Engineer: What is the target, and where is the site?

Analyst: It is a Fido domain-containing protein from Meiothermus hypogaeus, possibly just one domain of it. The site spans helical surfaces and neighboring strands and loops. Structures and outcomes here are computed, not measured, with each edit judged by how a structure prediction model scores the interface.

Engineer: The target sequence is: MALPSASFFYRYKGHRYPTGKLVEVLHRNALVRYGGLEGVRDKSALESALYAPISTAGGEDAYPTFFSKVAALGFRLVRNHAFHDANKRTAWLVVETTLHANNYYISRPAIEIEDIMVMMAAGYLSIEGFRVFLLIACNQDYTDKHL

The starting design, a 94-residue minibinder, is: SREKYLKLVKKNLKVLENVDLDDFDDDDDDDKQELIDYIQVIQARNLAFATGKSFTEMYKELDKVFEGKTMKEVKKIHKEVVKEQKEIIKELEQ

With that as the reference, what does Thr56→Val do?

Analyst: Thr56, in the binder's third helix, hydrogen-bonds to target His100 and rests against His100 and Tyr105. The variant scores below the reference and has no reliable placement. Valine is similar in size but lacks the hydroxyl, so the lost hydrogen bond probably matters.

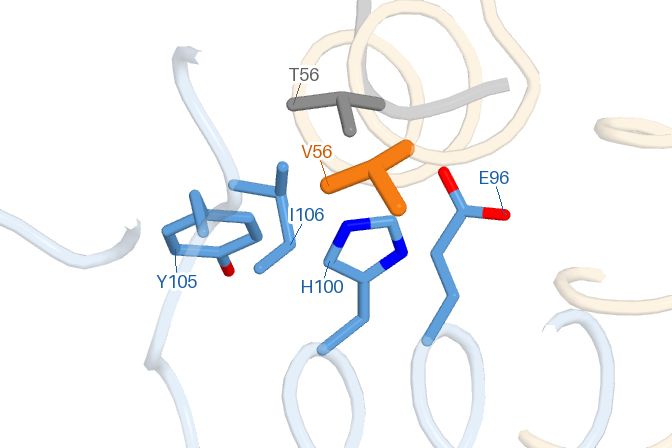
Thr56→Val overlaid on the reference pose near target His100 and Tyr105, with the old side chain gray, the new one orange and target residues blue. Each close-up shows one of several predicted models, with close polar atoms joined by dashes; the discussion ignores those that don't recur across predictions.

Engineer: What about Tyr38→Val, in the second helix?

Analyst: Tyr38 lies against target Ala6 and Phe8 and hydrogen-bonds to the Ala6 backbone. This edit is predicted to be very harmful, leaving the binder's position uncertain. Valine is probably too short to cover that loop, and its side chain cannot hydrogen-bond.

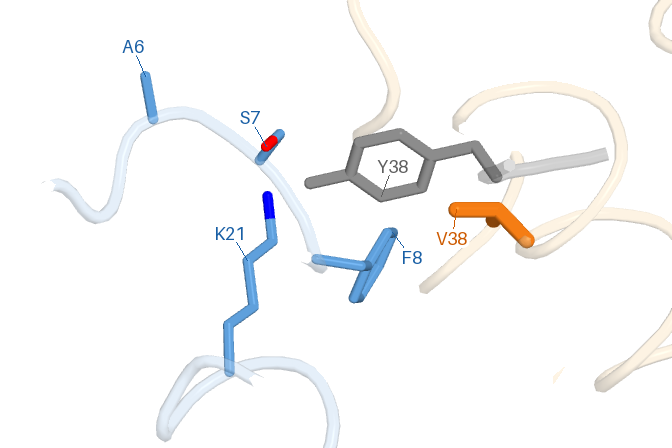
Tyr38→Val with target Ala6, Ser7 and Phe8.

Engineer: And Asp63→Leu?

Analyst: Asp63, in the third helix, hydrogen-bonds to target Tyr105. The change is predicted to be harmless, though no improvement, and is not kept. Leucine only grazes Tyr105, which suggests that this hydrogen bond contributes little in the starting design.

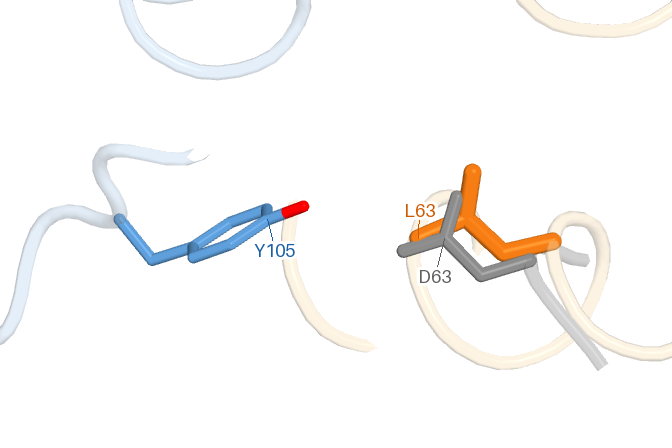
Asp63→Leu beside target Tyr105.

Engineer: How does Tyr38→Ser fare?

Analyst: It replaces the same ring that covers target Ala6 and Phe8 and bonds to the Ala6 backbone. The variant is far inferior by the score, with no dependable pose. Serine keeps a hydroxyl but holds it close to the helix. Together with valine, this suggests the position needs tyrosine's reach and broad surface.

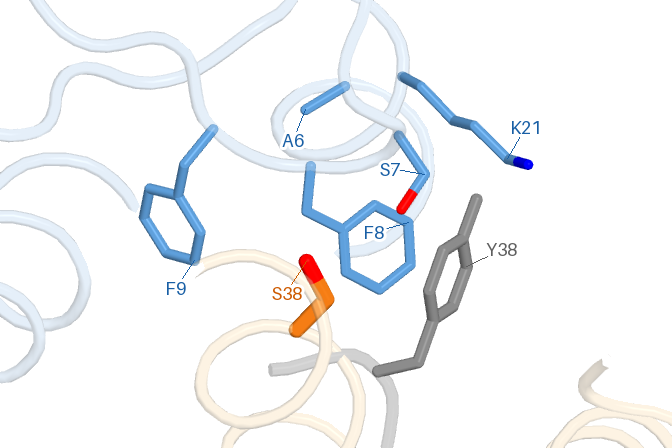
Tyr38→Ser with target Ala6, Phe8 and Phe9.

Engineer: Does Lys60→Arg make a difference?

Analyst: Lys60, in the third helix, leans on target Tyr105. Arginine is computed to be unfavorable, and the model cannot place the binder with confidence. The charge is unchanged, so the bulkier tip may be responsible, but the contacts don't settle it.

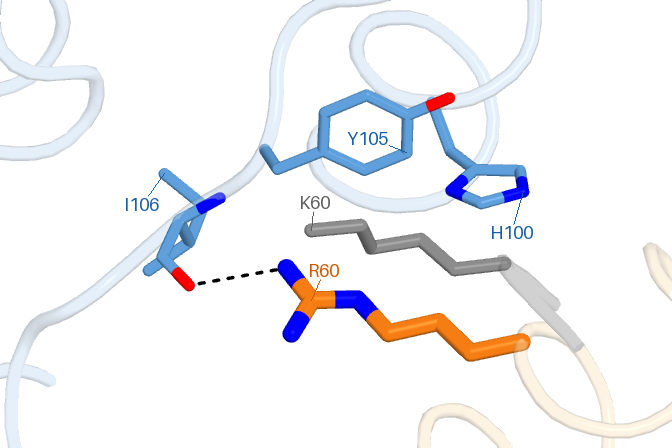
Lys60→Arg near target His100 and Tyr105.

Engineer: What happens with Tyr59→Glu?

Analyst: Tyr59, also in the third helix, sits against target His100. This variant falls far below the reference in score and loses a well-defined pose. The likely cost is trading an aromatic surface for a charge that is hard to bury, with target Glu96 also in the vicinity.

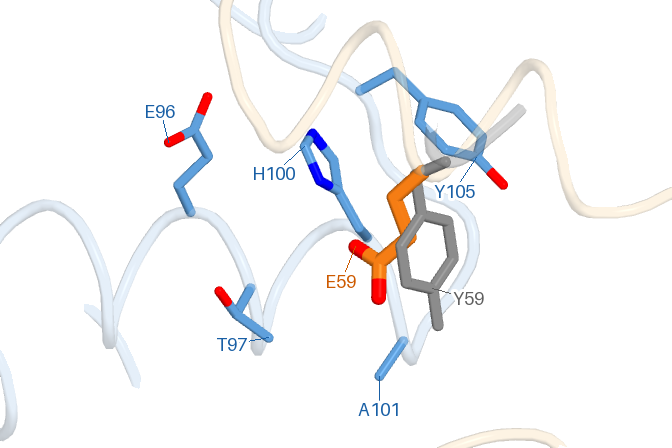
Tyr59→Glu overlaid on the reference pose near target Glu96, Thr97 and His100.

Engineer: And Val41→Tyr?

Analyst: Val41, in the second helix, nestles against target Phe8 and Thr97. Tyrosine is computed to be strongly unfavorable. No trustworthy arrangement emerges, plausibly because a space that suits valine cannot hold a large ring without pushing the proteins apart.

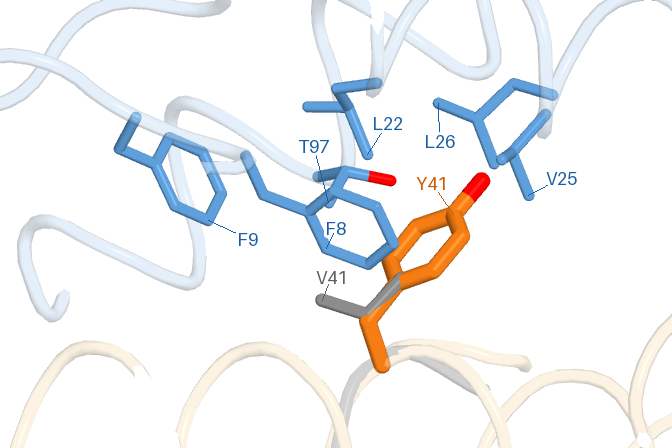
Val41→Tyr overlaid on the reference pose among target Phe8, Leu22, Val25 and Thr97.

Engineer: What does Asn12→Gln do in the first helix?

Analyst: Asn12 hydrogen-bonds to target Asn29. By the score the variant is much inferior, and its docking is unresolved. Glutamine carries the same amide one carbon farther out, so this pairing seems to depend on length.

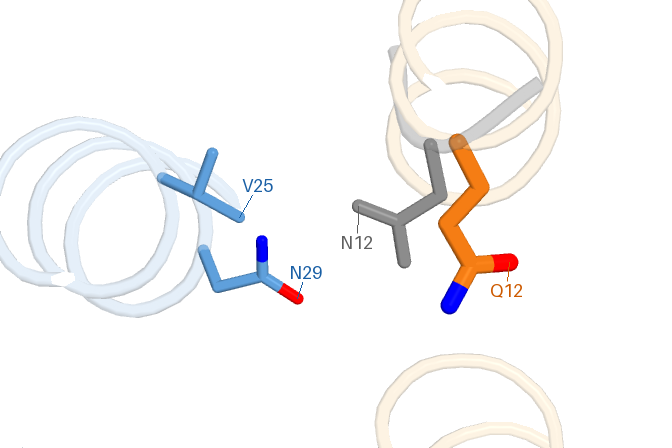
Asn12→Gln overlaid on the reference pose beside target Val25 and Asn29.

Engineer: How about Asp30→Gln?

Analyst: Asp30, in the second helix, makes only glancing contact with target Arg11. The edit is predicted to be harmful, with no convincing pose. Opposite charges attract even without close contact, so neutral glutamine may give up a useful pull toward the arginine.

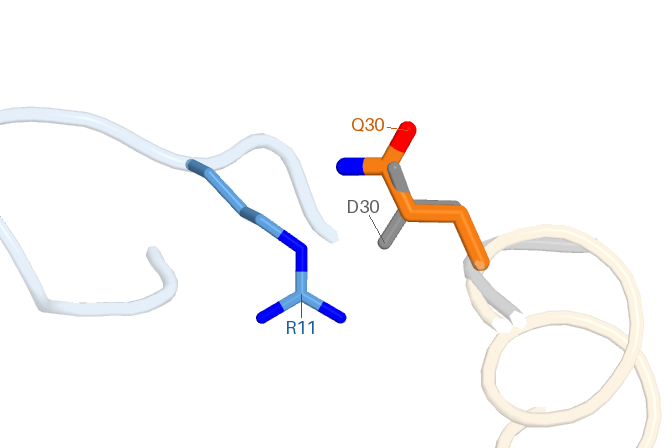
Asp30→Gln overlaid on the reference pose near target Arg11.

Engineer: What comes of Arg45→Leu?

Analyst: Arg45, in the second helix, touches target Leu93 and sits near Arg89, another positive charge. The variant scores above the reference and replaces it. Leu45 settles against target Leu26 and Asn29, and the gain probably comes from removing repulsion while offering a nonpolar surface. Elsewhere, binder Val15 reaches target Phe8 and binder Lys11 meets the like-charged target Arg28. Binder Lys4 loses its hydrogen bond to the target Arg33 backbone, and binder Thr56 leaves Tyr105.

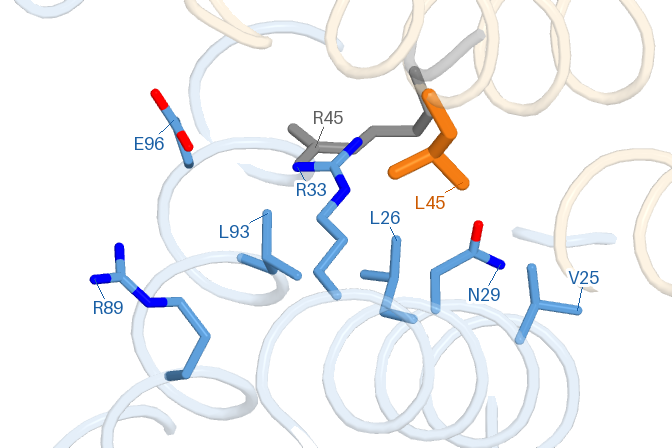
Arg45→Leu with target Leu26, Asn29, Arg89 and Leu93.

Engineer: With Leu45 in place, what does Glu34→Tyr do?

Analyst: Glu34, in the second helix, rests on target Ser7. Tyrosine is computed to be unfavorable. It contacts target Leu3 and Pro4 instead, while binder Phe24 picks up Pro4 and binder Tyr38 picks up Ala6. Added contact need not help: the target's N-terminus may be too flexible to make up for leaving Ser7.

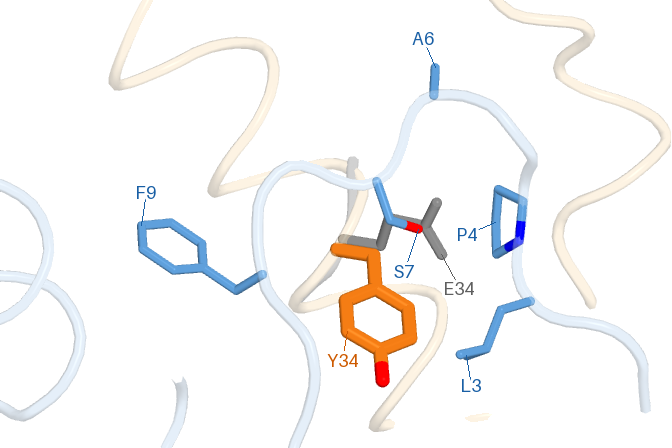
Glu34→Tyr with target Leu3, Pro4 and Ser7.

Engineer: And Phe49→His?

Analyst: Phe49, in the second helix, lies against target Arg33. The variant is inferior by the score. Histidine merely brushes target Val32 and Arg33, and binder Phe55 loses touch with target His100. The smaller, more polar ring probably covers the arginine less well.

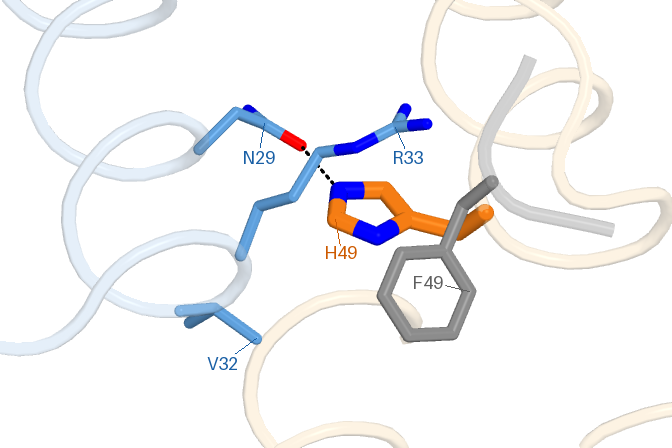
Phe49→His with target Asn29, Val32 and Arg33.

Engineer: What about Phe49→Tyr?

Analyst: This adds a hydroxyl to the ring that meets target Arg33. It scores below the reference. Tyrosine still contacts Arg33, but binder Phe55 and Thr56 both stop pressing on target His100. Either replacement may therefore disturb how the neighboring third helix sits.

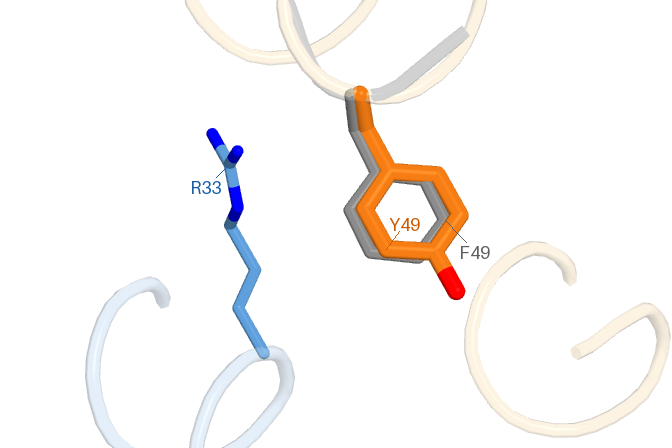
Phe49→Tyr beside target Arg33.

Engineer: How does Asp37→Ser turn out?

Analyst: Asp37, in the second helix, forms a salt bridge with target Arg16 and touches Phe9. Serine is predicted to be severely harmful, and the complex no longer has a credible pose. Being short and neutral, it presumably cannot hold this strand region as aspartate does.

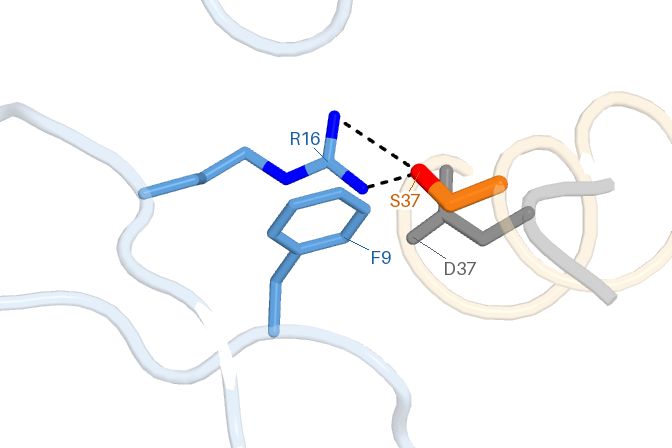
Asp37→Ser with target Phe9 and Arg16.

Engineer: And Tyr59→Phe?

Analyst: This removes the hydroxyl from the ring against target His100. The edit is predicted to be helpful and joins Leu45 in the reference. Phe59 keeps the His100 contact. Binder Lys4 regains its bond to the target Arg33 backbone and binder Asp37 reaches target Phe8, though binder Leu8 leaves target Asn29. Given the glutamate result, the position seems to prefer a nonpolar ring.

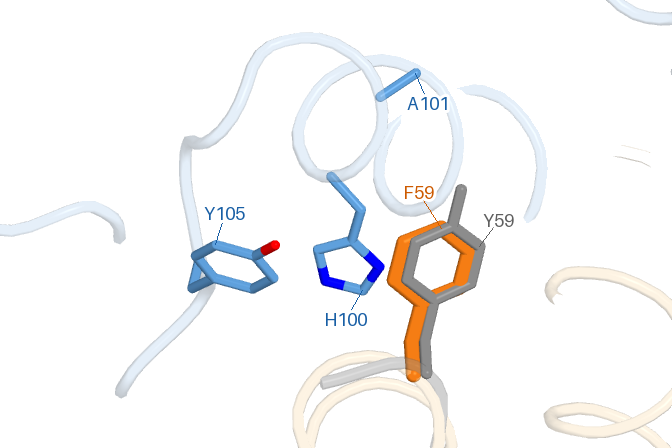
Tyr59→Phe with target His100, Ala101 and Tyr105.

Engineer: What does Phe55→Leu do on that background?

Analyst: Phe55, in the third helix, contacts target Glu96, Thr97 and His100. Leucine is computed to be highly favorable and is carried forward. It touches only Glu96, but binder Phe59 now reaches target Thr97, binder Asp63 hydrogen-bonds to target His100, and binder Leu8 returns to target Asn29. Binder Thr56 gives up its His100 contacts. The smaller side chain may let the helix reseat more comfortably.

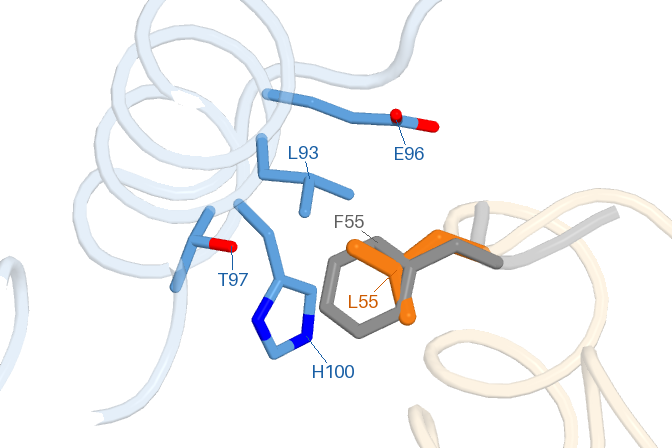
Phe55→Leu with target Leu93, Glu96, Thr97 and His100.

Engineer: How does Phe49→His behave in this reference?

Analyst: Phe49 still rests on target Arg33. This time the variant scores far below the reference. Histidine hardly reaches Arg33, and although binder Val41 gains target Leu22, the first helix loosens: binder Lys7 and Lys11 leave target Val32, and binder Val15 leaves target Val25. Phenylalanine appears to support the seating of the helices around it.

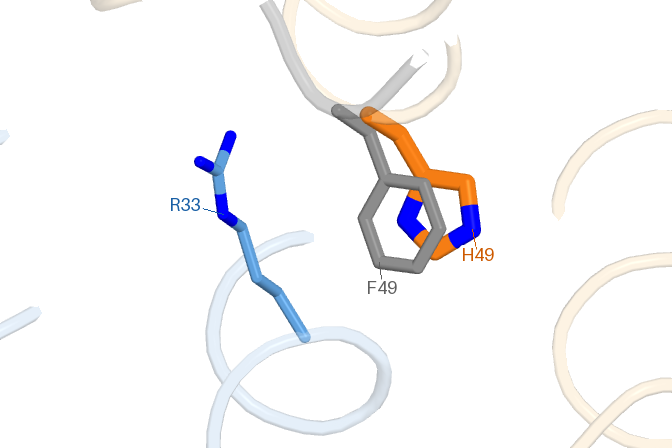
Phe49→His beside target Arg33.

Engineer: Which design comes out best overall?

Analyst: The one carrying Arg45→Leu/Phe55→Leu/Tyr59→Phe. It is far superior to the start by the score, and its interface is confidently predicted.

Its sequence is: SREKYLKLVKKNLKVLENVDLDDFDDDDDDDKQELIDYIQVIQALNLAFATGKSLTEMFKELDKVFEGKTMKEVKKIHKEVVKEQKEIIKELEQ

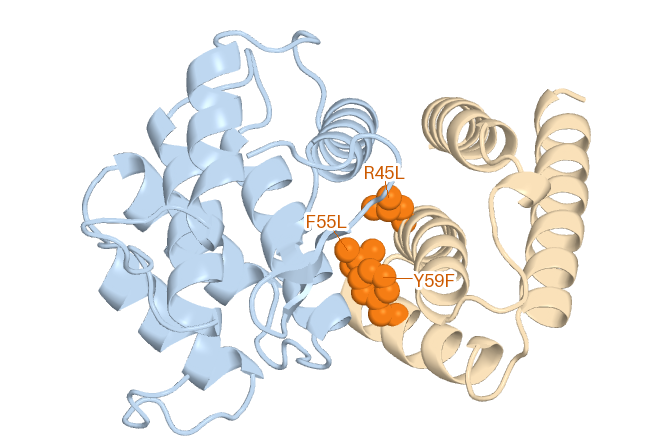
The whole final complex, with the target pale blue, the binder pale orange and side chains that differ from the start as orange spheres.

Engineer: What does this target want from a binder?

Analyst: Along the second helix, the predictions favor Tyr38 at the target's Ala6 and Phe8, a compact Val41 against Phe8, and Glu34 beside Ser7. They favor acidic Asp30 and Asp37 opposite target Arg11 and Arg16, nonpolar Leu45 against target Leu26 and Asn29, and Phe49 on target Arg33. In the first helix, they favor the short amide of Asn12 facing target Asn29.

In the third helix, they favor Leu55 beside target Glu96 and Phe59 over target Thr97 and His100. Lys60 against target Tyr105 and the hydroxyl of Thr56, which ends up bonded to target Glu96, are preferred too, though both were varied only in the starting design. Position 63 tolerated leucine there, before Asp63 gained its bond to target His100.

The predictions argue against positive charge near target Arg89, large rings at binder positions 34, 41 and 55, and more polar replacements for Phe49 or Phe59. They also disfavor shortening Tyr38, lengthening Asn12, or neutralizing the aspartates that face the target's arginines.